Designing a nanobody against a gammaproteobacterial cytoplasmic protein

The surface this nanobody covers is a patch of helix and loop on a cytoplasmic protein from Gammaproteobacteria. It is rich in aromatic side chains, with lysines and serines among them.

Target sequence: MSTQGTYGDPKLMYKLANYRMPFGKHSNALLIDLPVAYLDWFSKKGFPSSELGELMRIVHETKADGMEHWLDRVRNPVSQV

Starting nanobody: QVQLQESGGGLVQPGGSLRLSCSASGSISGFDMLGWYRQALGKQRELVANIYGPVDINYIDSVKGRFTISRDNAKNMVYLQMNSLKPEDTAVYFCNAWGPSEDDDDEIDDYWGQGTQVTVSS

Modelled complex:
Amino acid sequence: MSTQGTYGDPKLMYKLANYRMPFGKHSNALLIDLPVAYLDWFSKKGFPSSELGELMRIVHETKADGMEHWLDRVRNPVSQV
Amino acid sequence: QVQLQESGGGLVQPGGSLRLSCSASGSISGFDMLGWYRQALGKQRELVANIYGPVDINYIDSVKGRFTISRDNAKNMVYLQMNSLKPEDTAVYFCNAWGPSEDDDDEIDDYWGQGTQVTVSS
């Protein structure tokens, strides 16, 4: 799922910066902060079919691809140093 | 531990309706997914409908427009309203709930009911 278009999409980055899990053990956590072990269960069992599920799938694949530095930019889009 | 128990199955004519109920022995609000599966004789168990939290309901194509899943958190109930039933809907229907265990994301609580038979025949 990882593509240059995904990681370069500023609307996606902005959306993920504010998107919070609406249910479950990690309710109110940012999707980008969800543990990969938690996301793995959705990968095995199925993601929601809504926008939530699409974003969860992107976060899961980003973590699986080792692209945590991209998630760091989503969290902190302006470097102070 | 949560126990799930289905009820409401039975024999019905084509075009008829049934409402399945799934009673949980504890709170269902903590599960990530609540759903209904079915298994026809000689076939693999298949998803029918599910709900993720408050936001996402999914149906397989063969039941869209005929079946409606719902939940009542206060009563710890999950429902499947089945309308316009067809012989192909004949199966044992199972209630399912799952979510990671409270203490460890590496563990899952995955609960299933015993099933209720739905038979659609003239």

All structures and binding changes here come from computation, and only experiments could confirm them. Each design modifies the incumbent, the best design so far. Numbering runs sequentially along each chain, without an antibody scheme, and residues belong to the binder unless labelled as the target's.

1. Problem: In CDR2, Gly53 grazes target Phe23 and Pro54 rests against it. What do Gly53Asn and Pro54Val do? Solution: Computed binding goes down sharply, and no reliable complex is predicted. Glycine and proline both have unusual backbone preferences, so replacing them together may distort the loop.

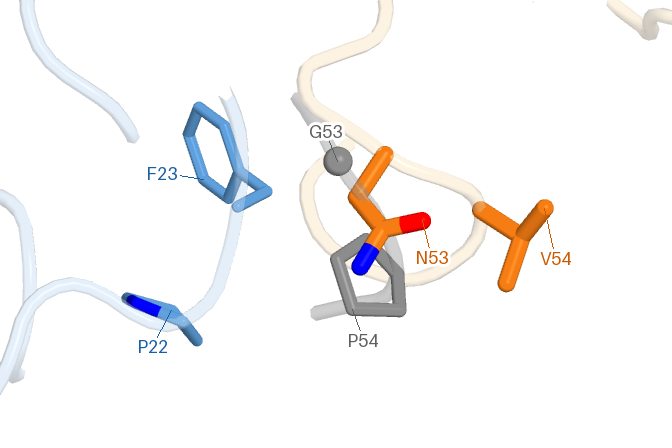
Gly53Asn and Pro54Val near target Pro22 and Phe23, with old side chains in gray, new ones in orange and target residues in blue. Here and below, any dashes link polar atoms that lie close in one sampled model; the text follows the consensus of the predictions, so the two can differ.

2. Problem: What follows from Asn58Ser, at a CDR2 position that just reaches target Ser49? Solution: Computed binding goes down. Serine keeps that faint contact, but Asp32 no longer packs against target Phe23, nor Asp105 against target His26. The cost may therefore be indirect.

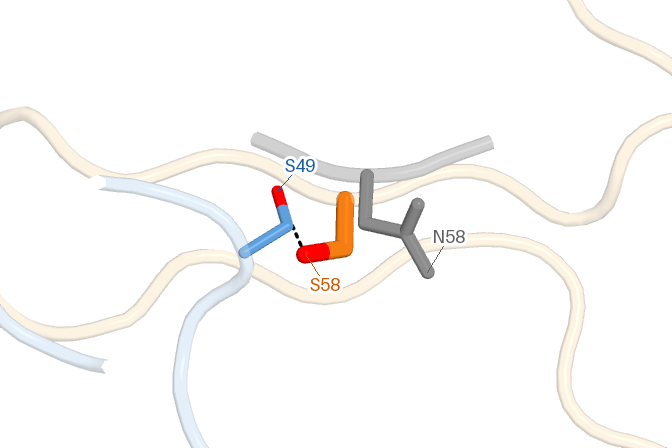
Asn58Ser beside target Ser49.

3. Problem: Pro54 leans on target Phe23, while Trp98 in CDR3 lies against target Trp41, Phe42 and Lys45. How do Pro54Ile and Trp98Glu fare? Solution: The pair sends computed binding down. Ile54 finds no stable contact. Glu98 forms a salt bridge with target Lys45 and packs and hydrogen-bonds with target Trp41, but loses target Phe42. The polar gains may not repay the lost aromatic packing, though either substitution could be responsible.

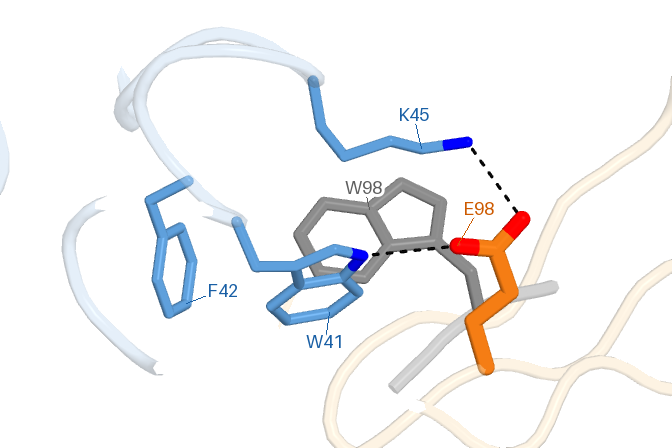
Trp98Glu with target Trp41, Phe42 and Lys45.

4. Problem: Gly99 in CDR3 has no lasting contact with the target. Does Gly99Thr matter? Solution: Computed binding goes up, and this design becomes the incumbent. Thr99 makes no lasting contact either, but neighbouring Pro100 now meets target Trp41, while Asp105 loses its packing against target His26. Threonine is less flexible than glycine and may steady the loop in a useful shape.

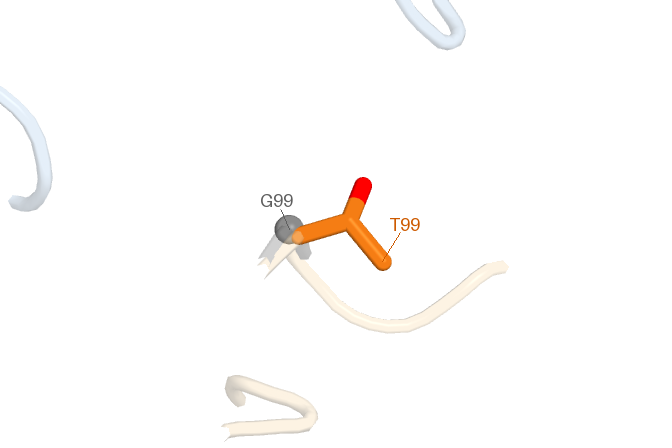
Gly99Thr, with no target residue close enough to draw.

5. Problem: Gly53 only brushes target Phe23. What happens when Gly53Trp puts a large ring there? Solution: Computed binding goes down steeply. Trp53 does pack against target Phe23, and Asp56 gains a hydrogen bond to the backbone of target Ser49. These contacts do not explain the drop, which may reflect strain in the loop.

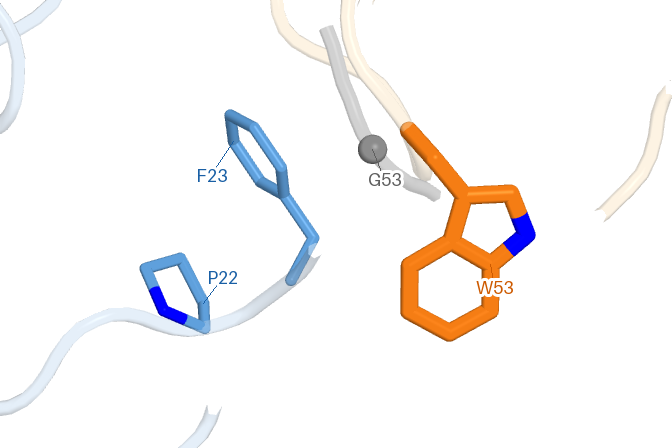
Gly53Trp near target Pro22 and Phe23.

6. Problem: Tyr52 in CDR2 nestles among target Phe23, Phe42, Phe47 and Pro48 and hydrogen-bonds to the backbone of target Gly46. Ile57 skims target Ser49, and in CDR3, Glu107 grazes target Trp41 while Ile108 packs against it. What comes of Tyr52Thr, Ile57Tyr, Glu107Phe and Ile108Phe? Solution: Computed binding goes far down, with no dependable pose. Threonine probably cannot fill the space of the Tyr52 ring, but four simultaneous substitutions leave the cause open.

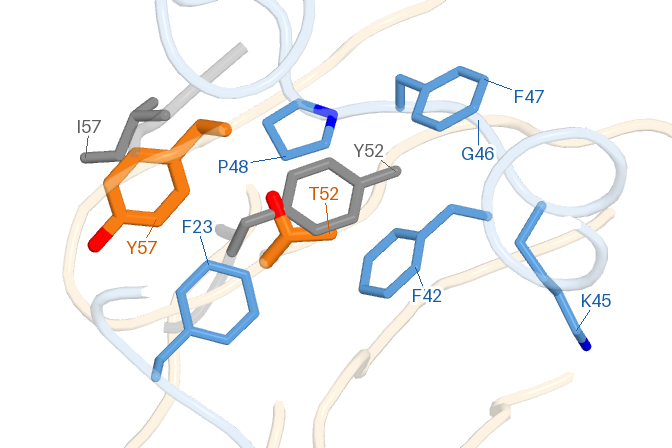
Tyr52Thr and Ile57Tyr with target Phe23, Phe42, Phe47 and Pro48.

7. Problem: In the incumbent, Trp98 lies against target Phe42 and Lys45. How does Trp98Asp do on its own? Solution: Computed binding goes down heavily. Asp98 touches target Trp41 and pairs with target Lys45, but the pose shifts: Asp32 loses target Phe23 and Phe42, and Tyr52 loses target Phe47. As with glutamate, a salt bridge seems a poor exchange for a broad ring that helps seat the binder.

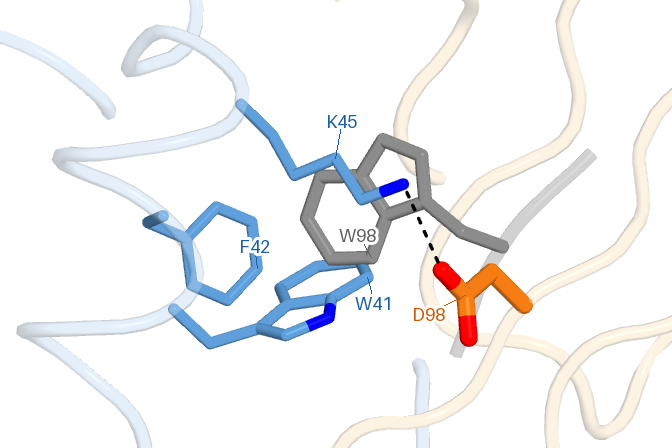
Trp98Asp with target Trp41, Phe42 and Lys45.

8. Problem: Gly53Ser adds a small side chain where glycine skims target Phe23. What is the effect? Solution: Computed binding goes down by a wide margin. Ser53 packs against target Phe23, but Pro54 stops doing so, and Pro100 leaves target Trp41. Since small and large replacements both hurt, the loop probably needs a backbone shape that glycine adopts most easily.

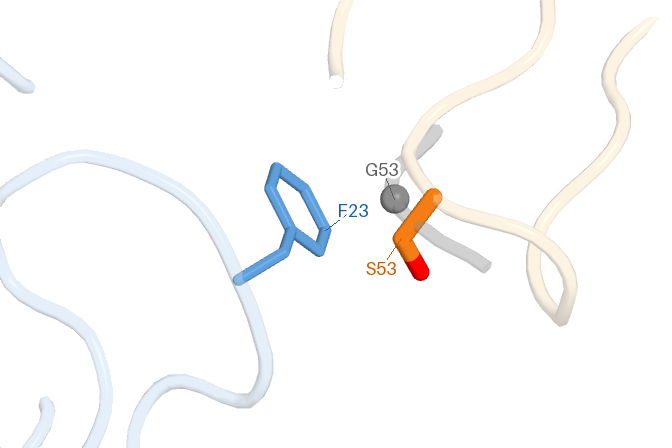
Gly53Ser beside target Phe23.

9. Problem: Asp32 in CDR1 sits against target Phe23, Tyr38 and Phe42, hydrogen-bonding to that tyrosine. What does Asp32Tyr bring? Solution: Computed binding goes down sharply. Tyr32 keeps those contacts and adds target Gly24 and a hydrogen bond to the backbone of target Lys25. However, Tyr52, Pro100 and Asp105 lose packing against target Phe23, Trp41 and Lys25, respectively. The larger ring may displace other parts of the binder.

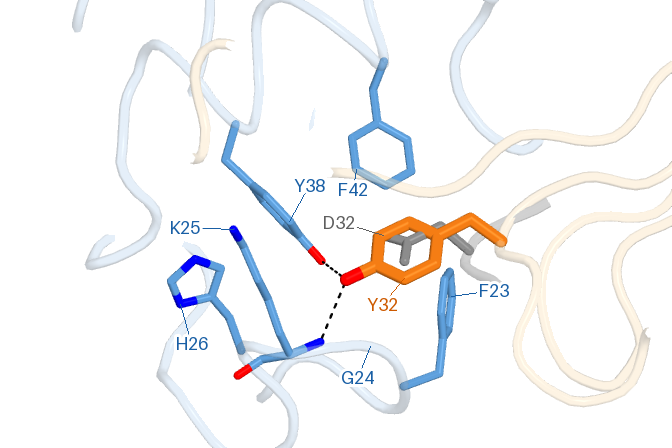
Asp32Tyr among target Phe23, Gly24, Lys25, Tyr38 and Phe42.

10. Problem: Val55, Thr99 and Asp103 make no stable target contact, and Glu107 just reaches target Trp41. What about Val55Gly, Thr99Gly, Asp103Glu and Glu107Asp? Solution: Together they take computed binding down. None of the new residues holds a contact, and Pro100 slips off target Trp41. That fits the undoing of Gly99Thr, although the other substitutions may contribute.

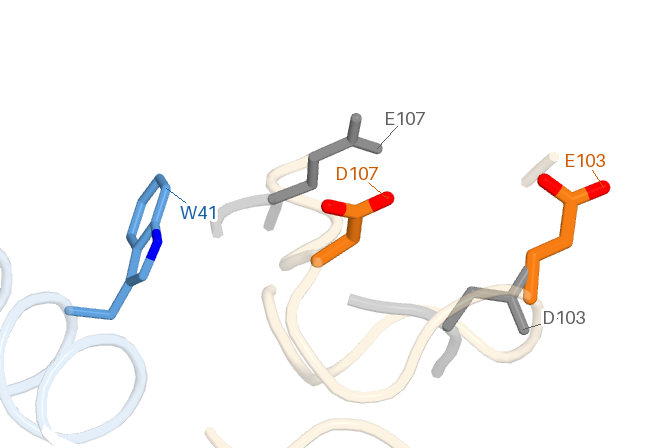
Glu107Asp and Asp103Glu with target Trp41.

11. Problem: Tyr52 contacts the target's phenylalanine cluster, and Asp110 in CDR3 forms a salt bridge with target Lys45. Where do Tyr52Ser and Asp110Ser lead? Solution: Computed binding goes far down, and the binder cannot be placed with confidence. Serine supplies neither a ring nor a charge, and either loss could matter.

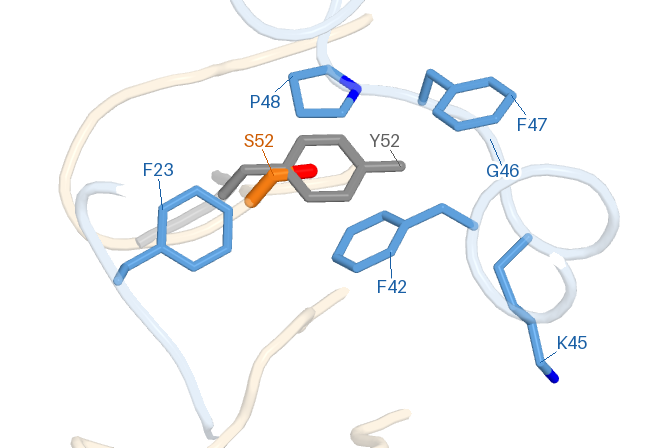
Tyr52Ser with target Phe23, Phe42, Phe47 and Pro48.

12. Problem: Gly53 lightly touches target Phe23, and Pro54 presses against it. How does the loop respond to Gly53Ile and Pro54Gln? Solution: Computed binding goes down steeply, leaving no trustworthy pose. Given the single substitutions at position 53, losing glycine could be enough to explain this.

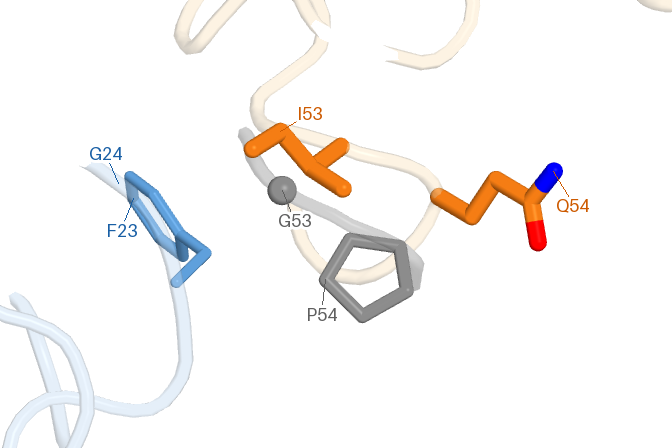
Gly53Ile and Pro54Gln near target Phe23 and Gly24.

13. Problem: Met33 in CDR1 has no persistent target contact, while Trp98 rests on target Phe42 and Lys45. What do Met33Tyr and Trp98Met change? Solution: Computed binding goes down greatly, and no convincing complex emerges. Flexible methionine may be a poor stand-in for a flat ring, or Tyr33 may disturb the binder's own packing.

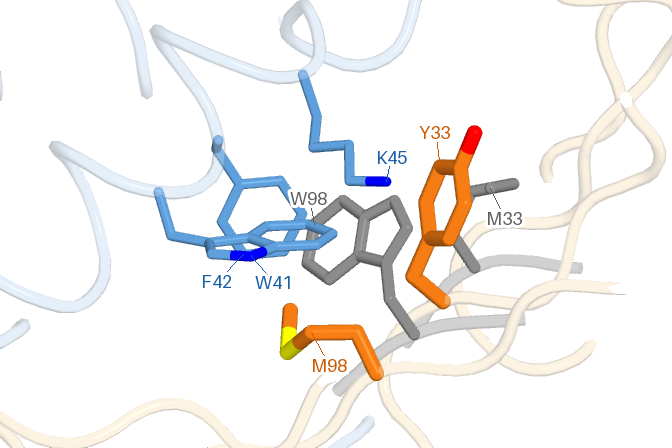
Trp98Met and Met33Tyr with target Trp41, Phe42 and Lys45.

14. Problem: Val55 in CDR2 holds no target contact, and Asp104 in CDR3 brushes target Lys25. What is the result of Val55Asp and Asp104Asn? Solution: Computed binding goes up, and both join Thr99 in the incumbent. Asp55 still has no stable contact, Asn104 still only brushes target Lys25, and Glu102 loses its backbone hydrogen bond to that lysine. The contacts do not account for the gain.

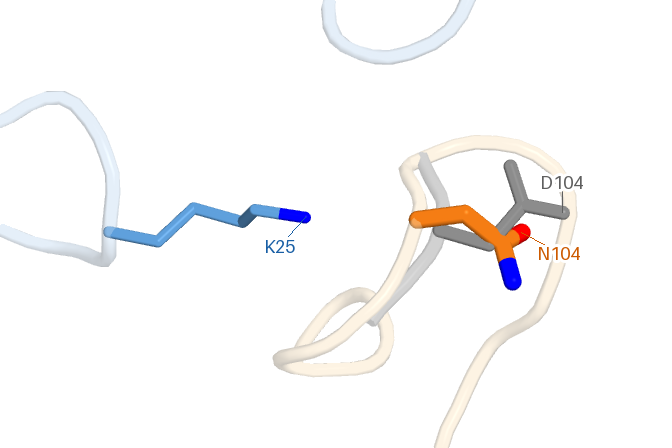
Asp104Asn beside target Lys25.

15. Problem: Asp32 packs against target Phe23 and Phe42 and hydrogen-bonds to target Tyr38, while Glu107 skims target Trp41. How do Asp32Trp and Glu107Trp perform? Solution: They drive computed binding far down. Trp32 meets target Phe23 and Gly24 but lacks the hydrogen bond, Trp107 hardly engages, and Pro54 loses target Phe23. As with tyrosine, bulk at position 32 is a plausible cause.

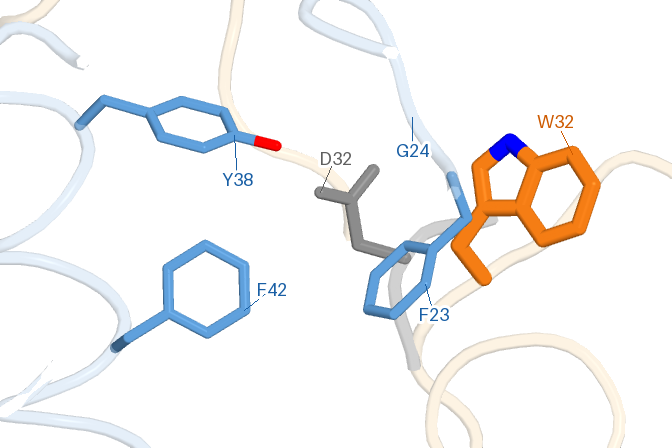
Asp32Trp among target Phe23, Gly24, Tyr38 and Phe42.

16. Problem: Tyr52 sits in the phenylalanine cluster and bonds to the backbone of target Gly46, and Pro54 rests on target Phe23. Ser101 makes a backbone hydrogen bond to target Lys25, which Glu102 grazes. What follows from Tyr52Phe, Pro54Glu, Ser101Gly and Glu102Pro? Solution: Computed binding goes up, and all four enter the incumbent. Phe52 keeps the ring packing without the hydrogen bond, and Glu54 has no stable contact. Gly101 retains the backbone bond, Pro102 stays marginal, and Ile108 gains packing against target Lys45. The ring at 52 appears to matter more than its hydroxyl, but no single substitution can take the credit.

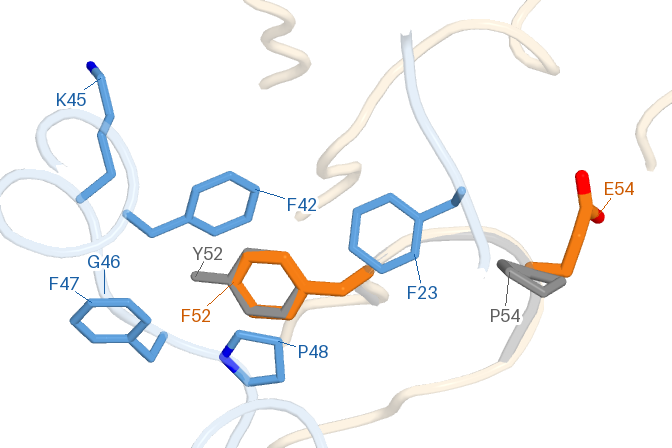
Tyr52Phe and Pro54Glu with target Phe23, Phe42, Gly46, Phe47 and Pro48.

17. Problem: Asp32 touches target Phe23, Tyr38 and Phe42, and Pro102 just reaches target Lys25. What happens with Asp32Gly and Pro102Tyr? Solution: Computed binding goes down sharply. Gly32 merely grazes target Phe23, Tyr102 remains peripheral, and Asp105 loses packing against target Lys25 and His26. Removing aspartate's packing and its hydrogen bond to target Tyr38 is a likely cost, though losing proline may also loosen CDR3.

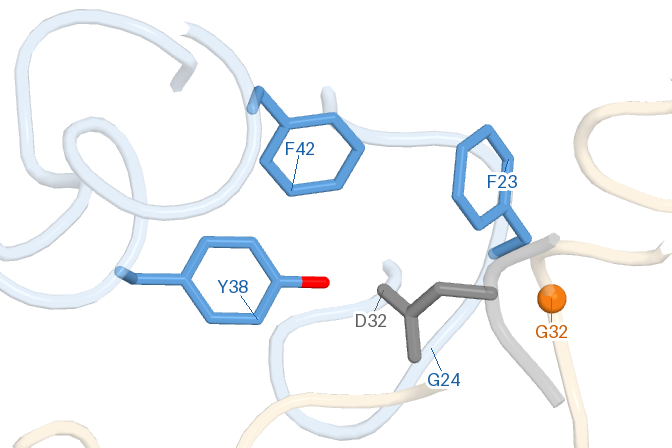
Asp32Gly among target Phe23, Gly24, Tyr38 and Phe42.

18. Problem: Gly53 brushes target Phe23. Asp105 packs against target Lys25, His26, Ala37 and Tyr38, with a salt bridge to the lysine, a hydrogen bond to the histidine and a backbone hydrogen bond to target Trp41. What do Gly53Met and Asp105Met do? Solution: Computed binding goes far down, with no reliable pose. Methionine cannot replace aspartate's charge, but losing Gly53 may be sufficient by itself.

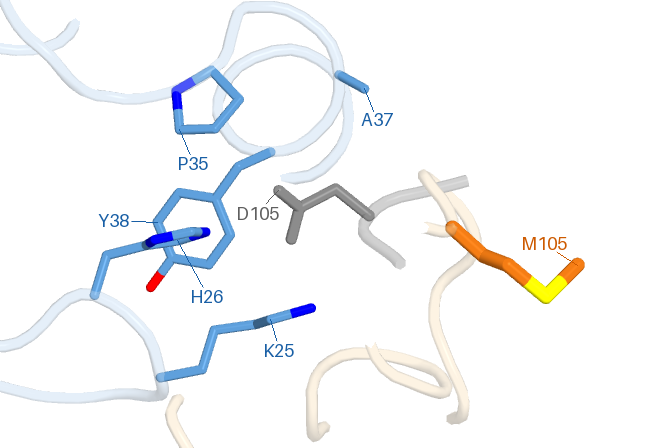
Asp105Met laid onto the earlier design's pose, with target Lys25, His26, Pro35, Ala37 and Tyr38.

The best design overall is design 16, whose computed binding is far above the start and whose interface is confidently predicted. It carries Tyr52Phe, Pro54Glu, Val55Asp, Gly99Thr, Ser101Gly, Glu102Pro and Asp104Asn.

Final nanobody: QVQLQESGGGLVQPGGSLRLSCSASGSISGFDMLGWYRQALGKQRELVANIFGEDDINYIDSVKGRFTISRDNAKNMVYLQMNSLKPEDTAVYFCNAWTPGPDNDDEIDDYWGQGTQVTVSS

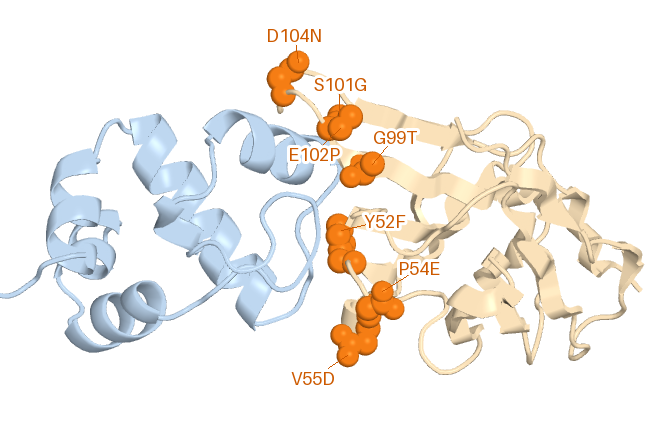
The final complex, with the target in pale blue, the binder in pale orange and side chains that differ from the start as orange spheres.

For this target, the predictions favor an aromatic core: phenylalanine or tyrosine at 52 against target Phe23, Phe42, Phe47 and Pro48, and tryptophan at 98 against target Trp41, Phe42 and Lys45. Pro100 and Ile108 add nonpolar packing around target Trp41.

Around that core, they favor compact acidic side chains. Asp32 hydrogen-bonds to target Tyr38, while Asp105 and Asp110 pair with target Lys25 and Lys45, although neither salt bridge is tested in isolation. Loop shape seems to count too, with glycine preferred at 53 and threonine over glycine at 99.

The predictions argue against adding a side chain at 53, removing the ring at 52 or 98, and swapping Asp32 for a bulky aromatic or, less certainly, glycine. Extra contacts alone are a poor guide: computed binding goes up in designs that keep the core rings and aspartates while adjusting the loops around them.